Researcher: The target is cystatin Hv-CPI6 from Cucumis.

Target sequence: MGRAEPIKDVNDSEVKFAAGQAVKIHNDQKHDTLVFIRVVNGLKQEVDTAKLYSLLIEATNGDGTHWGYIAKIKLWPKAPSHYDPYSHTFELISWEDPLKFWN

Starting nanobody, numbered sequentially along its chain: QVQLQESGGGLVQAGGSLRLTCALSERRLIPATLGWFRQPPGKEREFVASLNLLDRSTHYTDSVKGRFTISRDNAENTLYLQMNSLKTEDTAVYYCAASQGLSLSRTSKIDYWGQGTQVTVSS

This is the structural model for those sequences.
């Protein structure tokens, strides 16, 4: 099991995709309507064949206010297929109350 | 910009306790790491304690380990420093600090500072 390490490039496509999935799963589970904006910072950890991301996520709600959320999301690859070779399974491990962020 | 406001400083006898509070204002910056620094009389500002919001890890300078505790109330967006068994060498202006980085090892990495609160420990 690897140590949690800082994410060097928060704009990496996998990091952004994981963050977007975290927001989507949160919205589905809590009946919320957050829109993902960006990853501010984060940690990653290798766990067997999976990756565990702890992300500070900026998102907005229907009133245009920006909020900071801390999400821990686990991802691991699905068996590749002809039509979806980059597919992943995602599990939202935790979602923490927003850090207030005024615009 | 995030504004940090410290409170809870004052005069206390050696062996006593104080609890410092730092309120984070509702502004545009989202910090990843929060912490406390202090500036003793005639000395440079030095690291005291930090809290990483992503993994909840804490770090303390050696001279305060076992005596000081950093904590946070997420619901109130407030950072605390509980200071027990105070010594005269703890006399300093204490500053709340915030950073988008993942550690507070040096003052040059700090994005935001509070105004400071004076802690004076008398013998």
């Amino acid at each position: 099991m690897g140590r949690a390490e800082p994410i060097k490039d928060v704009n990496d496509s996998e990091v952004k995709f994981a963050a977007g999935q975290a927001v989507k799963i949160h919205n589905d589970q809590k009946h919320d309507t957050l829109v993902f904006i960006r990853v501010v910072n984060g940690l990653k950890q290798e766990v067997d064949t999976a990756k565990l991301y702890s992300l500070l996520i900026e998102a907005t709600n229907g009133d245009g206010t920006h909020w900071g959320y801390i999400a821990k999301i686990k991802l691991w690859p699905k068996a590749p297929s002809h039509y979806d070779p980059y597919s992943h399974t995602f599990e939202l491990i935790s979602w923490e109350d927003p850090l207030k962020f005024w615009n | 910009q995030v504004q940090l406001q410290e409170s809870g400083g004052g005069l206390v006898q050696a062996g006593g306790s104080l609890r410092l509070t730092c309120a984070l204002s509702e502004r545009r910056l989202i910090p990843a790491t929060l912490g406390w620094f202090r500036q003793p009389p005639g000395k440079e500002r030095e690291f005291v304690a930090s809290l990483n919001l992503l993994d909840r890890s804490t770090h303390y300078t050696d001279s305060v380990k076992g005596r000081f505790t950093i904590s946070r109330d997420n619901a109130e967006n407030t950072l605390y420093l509980q200071m027990n068994s105070l010594k005269t060498e703890d006399t300093a202006v204490y500053y709340c600090a915030a950073s988008q980085g993942l550690s507070l090892s040096r003052t040059s990495k700090i994005d935001y500072w509070g105004q400071g609160t004076q802690v004076t420990v008398s013998s």

None of these binders has been made or tested; structures and binding effects alike are predictions.

I only want edits that improve binding. Does Arg27→Leu/Arg28→Leu/Gln100→Tyr qualify?

Modeller: It doesn't; predicted binding goes down. The binder's CDR1 arginines only graze target Trp102, while Gln100 in CDR3 makes a backbone hydrogen bond with target Asn41. The variant has no reliable placement, so the loss can't be traced to any one edit.

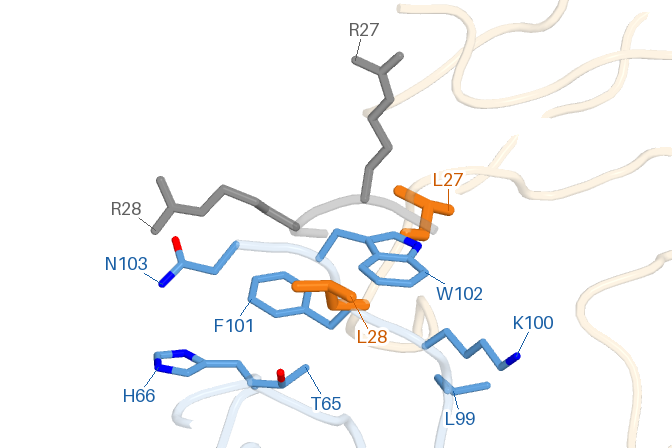
Arg27→Leu/Arg28→Leu overlaid on the earlier pose near target Phe101 and Trp102, with old side chains gray, new ones orange and target residues blue. These views use one predicted model apiece and draw its polar contacts as dashes; some don't hold up in repeat predictions, and the text doesn't count them.

Researcher: Does Leu29→Tyr/Leu54→Tyr/Asp55→Asn make the nanobody bind better?

Modeller: No, it is predicted to bind worse. Binder Leu29 has no steady contact, but in CDR2, Leu54 rests against target Gly42, Leu43, Leu56 and Ile70, and Asp55 against target Leu43. A tyrosine might crowd that largely hydrophobic patch, though with several edits and an uncertain pose, that is a guess.

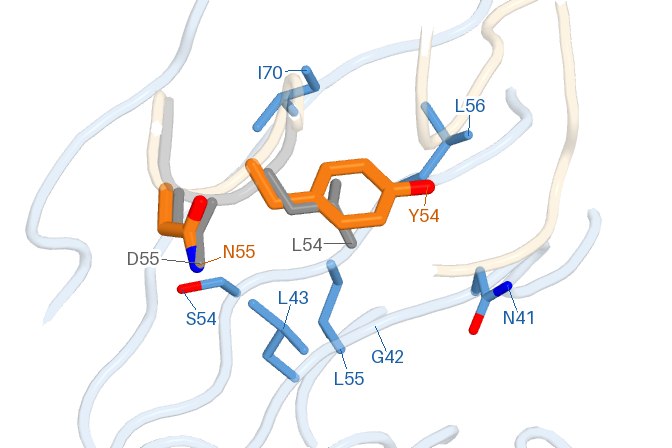
Leu54→Tyr/Asp55→Asn overlaid on the earlier pose beside target Gly42, Leu43, Leu56 and Ile70.

Researcher: Any binding benefit from Leu102→Pro?

Modeller: None; it is a predicted liability. Binder Leu102, in CDR3, leans on target Pro6 and Asn41. Proline is shorter and constrains the backbone, which may explain why the complex no longer settles into a clear arrangement.

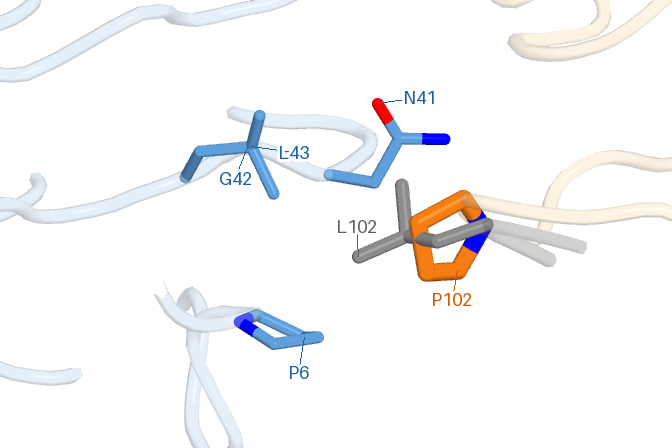
Leu102→Pro with target Pro6 and Asn41.

Researcher: What happens to affinity with Leu102→Glu?

Modeller: Predicted affinity falls. The binder's packing against target Pro6 and Asn41 gives way to an unresolved pose. Glutamate has enough reach, but probably brings a charge to a spot with nothing to balance it.

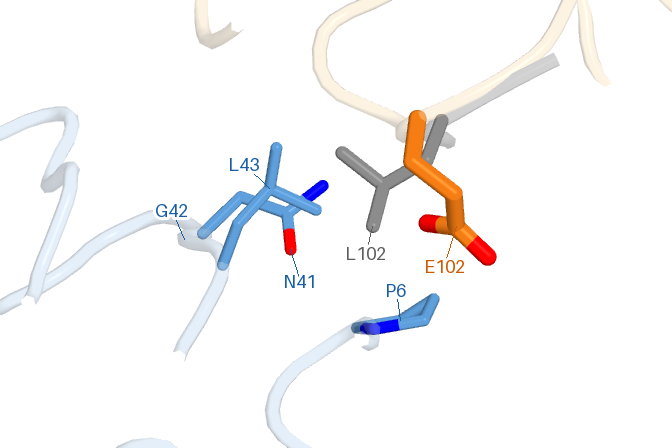
Leu102→Glu beside target Pro6, Asn41 and Leu43.

Researcher: Does Arg27→Thr/Leu53→Arg/Asp55→Trp qualify as an improvement?

Modeller: It doesn't; modelled binding drops, and the docking becomes uncertain. Binder Arg27 only brushes the target, but Leu53 in CDR2 covers target Ile70, and Asp55 meets target Leu43. Charge against the isoleucine or bulk against the leucine could each be responsible. The starting design remains the incumbent.

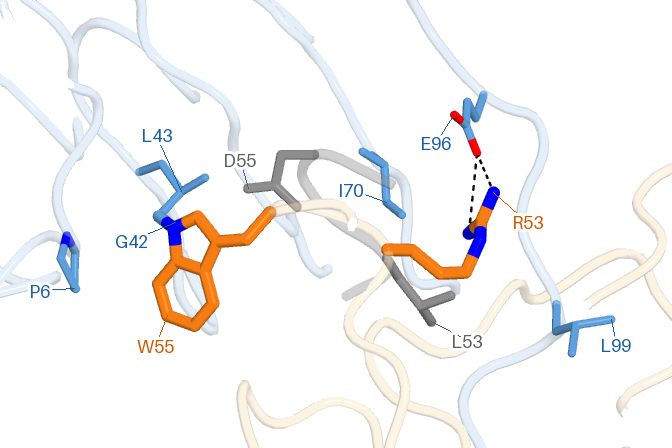
Leu53→Arg/Asp55→Trp near target Leu43, Ile70 and Glu96.

Researcher: Does Arg28→Pro make it bind better?

Modeller: Yes, predicted binding goes up. Where the arginine skims target Trp102, binder Pro28 lies against target Trp67 and forms a backbone-to-backbone hydrogen bond with target Gly68. Binder Gln100 also gains contact with target Leu56. Proline rings sit well on aromatic faces, and this one may also steady CDR1 beside the target's strand. The variant becomes the incumbent.

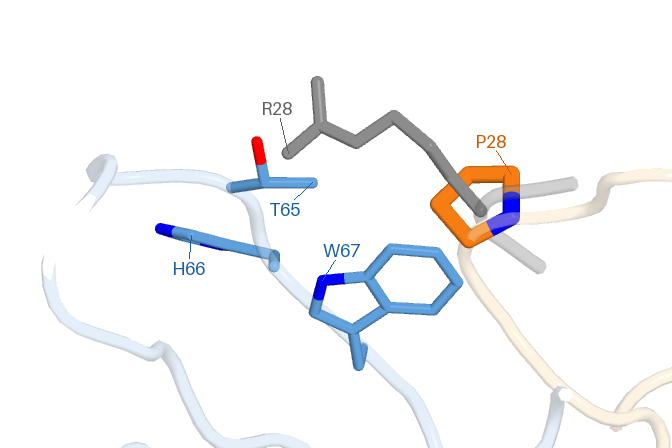
Arg28→Pro near target Thr65, His66 and Trp67, with the old binder overlaid on the new pose.

Researcher: Any benefit from Leu29→Ile/Ile30→Arg/Pro31→Ala?

Modeller: Yes, a predicted benefit, and all three are carried forward. The pose shifts with these CDR1 edits. Binder position 29 leaves target Trp67 and just reaches target Leu99. Position 30 trades target Tyr69, Ile70 and Pro98 for Glu58 and Trp67, keeps Gly68, and hydrogen-bonds to the target's His66 backbone, although its new charge lies close to target Arg38. Binder Ala31, like the proline before it, touches only lightly.

Elsewhere, binder Leu24 gains target Leu99 and binder Leu54 gains target Ser54, while Pro28's hydrogen bond and Gln100's contact with target Leu56 disappear. No single edit can be credited.

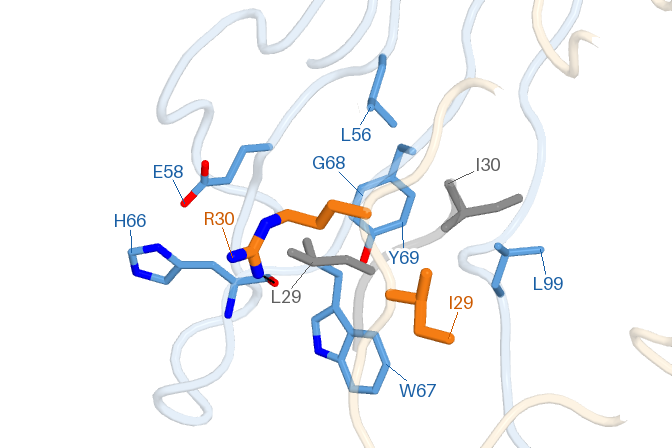
Leu29→Ile/Ile30→Arg among target Glu58, His66, Trp67, Gly68 and Leu99.

Researcher: What happens to affinity with Leu102→Ile?

Modeller: Predicted affinity falls sharply. In the incumbent, binder Leu102 contacts target Pro6, Asn41 and Leu43; with isoleucine there is no dependable pose. The two are equally large and similarly hydrophobic, but isoleucine branches nearer the backbone, which suggests that shape matters here.

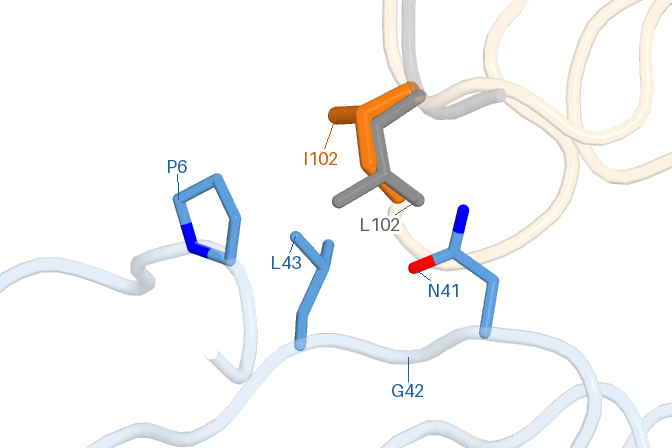
Leu102→Ile with target Pro6, Asn41 and Leu43.

Researcher: Does Leu54→Trp qualify as a gain?

Modeller: It doesn't; computed binding goes down steeply. Binder Leu54 nestles among target Gly42, Leu43, Ser54 and Ile70, and the tryptophan variant can't be placed with confidence. Its ring system is probably too large, in keeping with the earlier loss when tyrosine was among the edits.

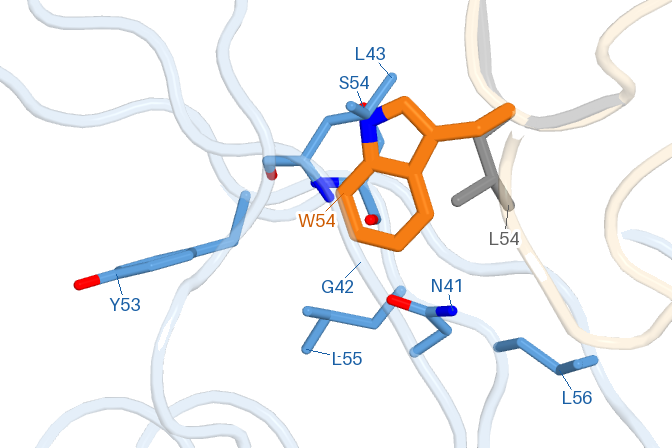
Leu54→Trp overlaid on the earlier pose near target Gly42, Leu43 and Ser54.

Researcher: Does Leu102→Glu make the current incumbent bind better?

Modeller: No, it is predicted to bind far worse. The leucine's contacts with target Pro6, Asn41 and Leu43 give way to an ill-defined complex. Reworking CDR1 seems to leave this CDR3 site no more welcoming to a negative charge.

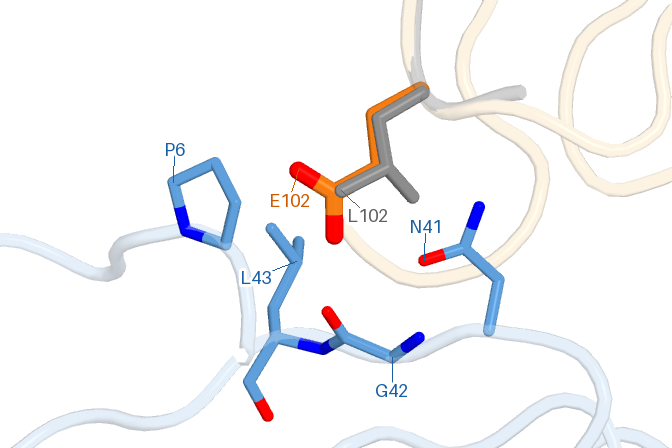
Leu102→Glu overlaid on the earlier pose beside target Pro6, Asn41 and Leu43.

Researcher: Any benefit from Glu26→Phe/Arg27→Tyr/Pro28→Phe?

Modeller: None; it is a large predicted liability. In the incumbent's CDR1, Glu26 meets target Phe101, Arg27 has no lasting contact, and Pro28 rests on target Thr65 and Trp67. Aromatic rings might seem suited to such neighbours, yet no convincing pose emerges. Losing the helpful proline is a plausible cause, but isn't isolated.

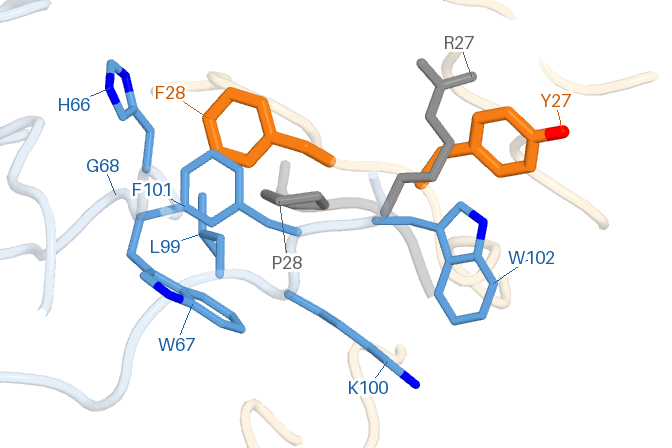
Arg27→Tyr/Pro28→Phe near target Trp67, Phe101 and Trp102.

Researcher: What happens to affinity with Arg30→Ile?

Modeller: Predicted affinity rises, giving a new incumbent. The restored binder Ile30 gives up the arginine's hydrogen bond to target His66, but packs against that residue, keeps target Glu58, Trp67 and Gly68, and adds target Val40 and Leu56. The like-charge encounter with target Arg38 also goes. Better hydrophobic packing and less repulsion apparently outweigh the lost bond. This suggests that the earlier CDR1 gain came from Leu29→Ile, Pro31→Ala or both, despite the arginine.

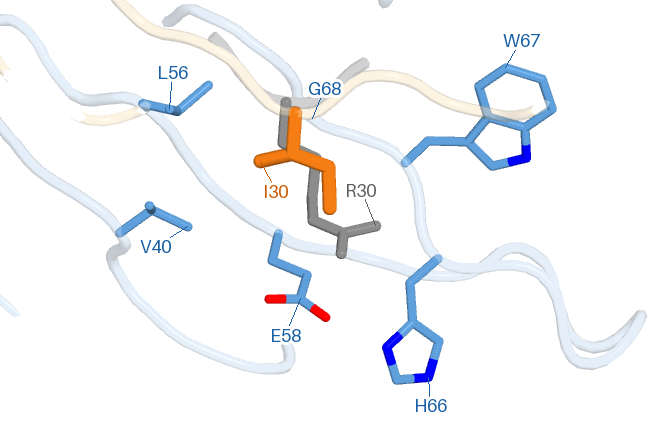
Arg30→Ile among target Val40, Leu56, Glu58, His66, Trp67 and Gly68.

Researcher: Does Glu26→Phe/Ile29→Met/Leu102→His qualify as an improvement?

Modeller: It doesn't; predicted binding drops a long way. Binder position 26 still only grazes target Phe101, and position 29 still packs against target Leu99. Binder His102 keeps target Pro6 and Asn41, adds Gly42 and Leu43, and hydrogen-bonds to Asn41, while binder Ile30 loses target His66. These contacts don't account for so large a fall.

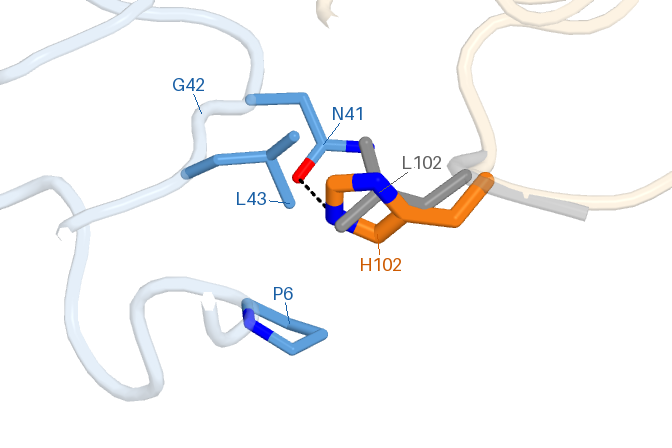
Leu102→His with target Pro6, Asn41, Gly42 and Leu43.

Researcher: Does Ala32→Val make it bind better?

Modeller: No, it binds worse in the prediction. Binder Ala32, in CDR1, hardly reaches target Leu56, whereas valine packs against it. Binder Leu54 also picks up target Leu55, and binder Leu102 picks up target Leu43. The added contacts don't explain the loss; perhaps the branched side chain strains the loop.

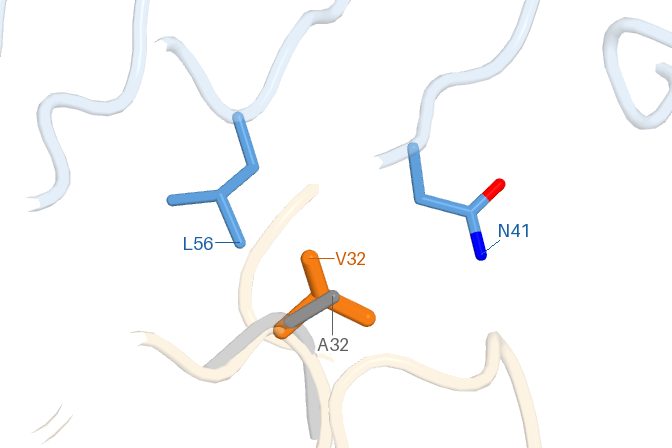
Ala32→Val near target Asn41 and Leu56.

Researcher: Any benefit from Leu102→Phe?

Modeller: None; it is a predicted liability. The binder's phenylalanine retains target Pro6 and Asn41 and spreads onto target Gly42 and Leu43. Covering more surface doesn't help, possibly because a flat, rigid ring fits less comfortably than leucine.

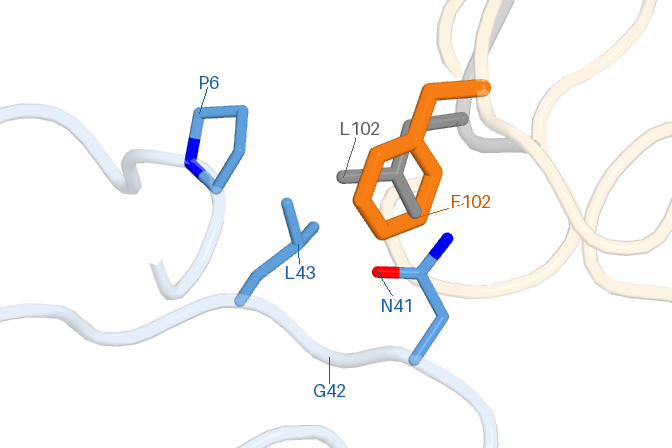
Leu102→Phe with target Pro6, Asn41, Gly42 and Leu43.

Researcher: What happens to affinity with Leu54→Asn?

Modeller: Predicted affinity falls heavily, and the binder's position becomes unclear. Asparagine resembles leucine in outline, but offers a polar amide where the leucine meets target Gly42, Leu43, Ser54 and Ile70. Together with the tryptophan result, this points to a site that needs both hydrophobicity and moderate size.

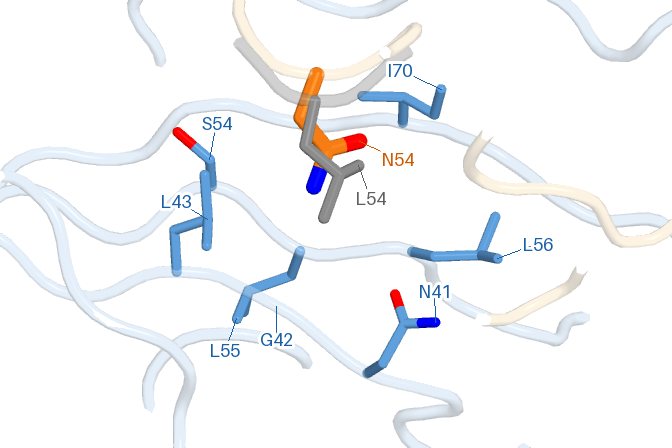
Leu54→Asn near target Gly42, Leu43, Ser54 and Ile70.

Researcher: Does Leu102→Pro qualify as a gain on this incumbent?

Modeller: It doesn't; expected binding goes down sharply. This time there is a pose to inspect, and binder Pro102 scarcely reaches target Pro6 and Asn41, where leucine packs against both. That supports the idea that proline is too short here.

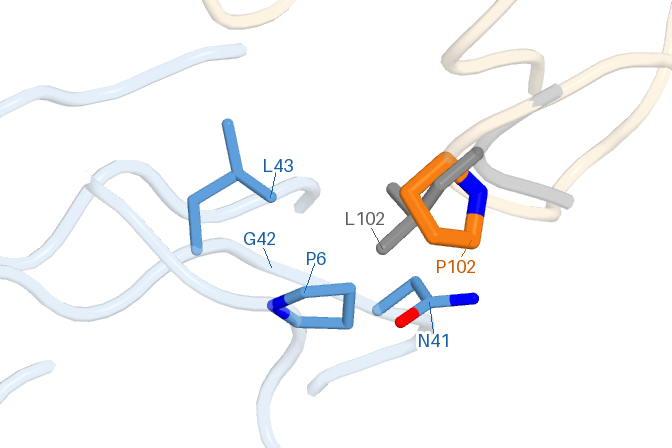
Leu102→Pro beside target Pro6, Asn41, Gly42 and Leu43.

Researcher: Does Leu54→Ile make it bind better?

Modeller: No, predicted binding stays about the same, so the incumbent stands. Binder Ile54 keeps target Leu43, Ser54 and Ile70 but lets go of Gly42. Binder Asn77 gains target Lys100, while binder Ile30 loses target Val40, binder Leu53 loses target Ile70, and binder Arg72 loses its salt bridge with target Glu96. The contacts don't show why this evens out, but the site seems to accept either of these aliphatic side chains.

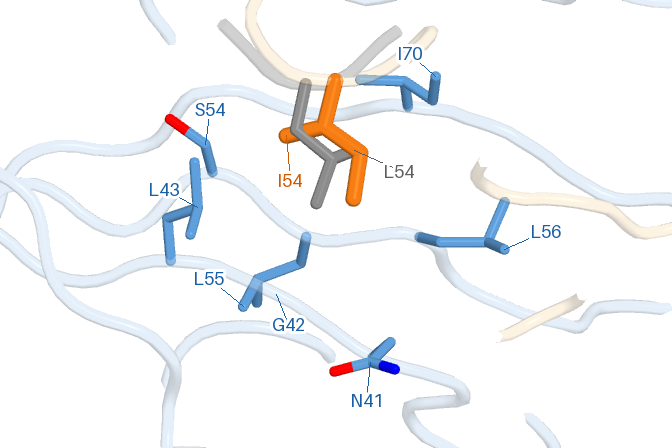
Leu54→Ile with target Gly42, Leu43, Ser54 and Ile70.

Researcher: Which design is best overall?

Modeller: The incumbent from the Arg30→Ile round. It differs from the start by Arg28→Pro/Leu29→Ile/Pro31→Ala, all in CDR1, and is predicted to bind far better, with a confidently modelled interface.

Final sequence: QVQLQESGGGLVQAGGSLRLTCALSERPIIAATLGWFRQPPGKEREFVASLNLLDRSTHYTDSVKGRFTISRDNAENTLYLQMNSLKTEDTAVYYCAASQGLSLSRTSKIDYWGQGTQVTVSS

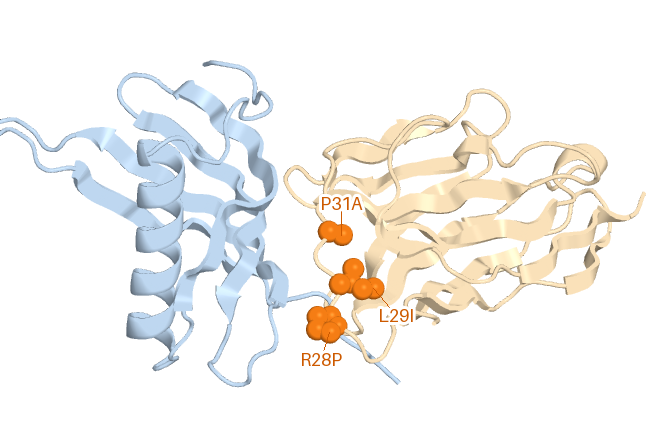
The whole final complex, with the target pale blue, the binder pale orange and side chains that differ from the start as orange spheres.

Researcher: What does this target want from a binder?

Modeller: The predictions favor compact, mostly hydrophobic side chains laid across its strands and neighbouring loops. In CDR1, that means proline at binder position 28, against target Thr65 and Trp67, and isoleucine at 30, reaching from target Val40 and Leu56 to Trp67 and Gly68. Binder Ile29 and framework Leu24 cover target Leu99. Ile29 and Ala31 are favored as a pair, their separate contributions unknown.

In CDR2, binder position 54 suits leucine or isoleucine against target Leu43, Ser54 and Ile70, flanked by binder Leu53 and Asp55. In CDR3, position 102 prefers leucine, against target Pro6 and Asn41, to every replacement tried. The model also keeps binder Gln100's backbone hydrogen bond with target Asn41 and salt bridges from binder Arg56 and Arg72 to target Glu96, though no edit tests these alone.

The predictions argue against arginine at binder position 30 near target Arg38, valine for alanine at 32, bulky aromatic or polar side chains at 54, and changing the length, branching or charge at 102. On this surface, extra contacts alone are a poor guide to predicted binding.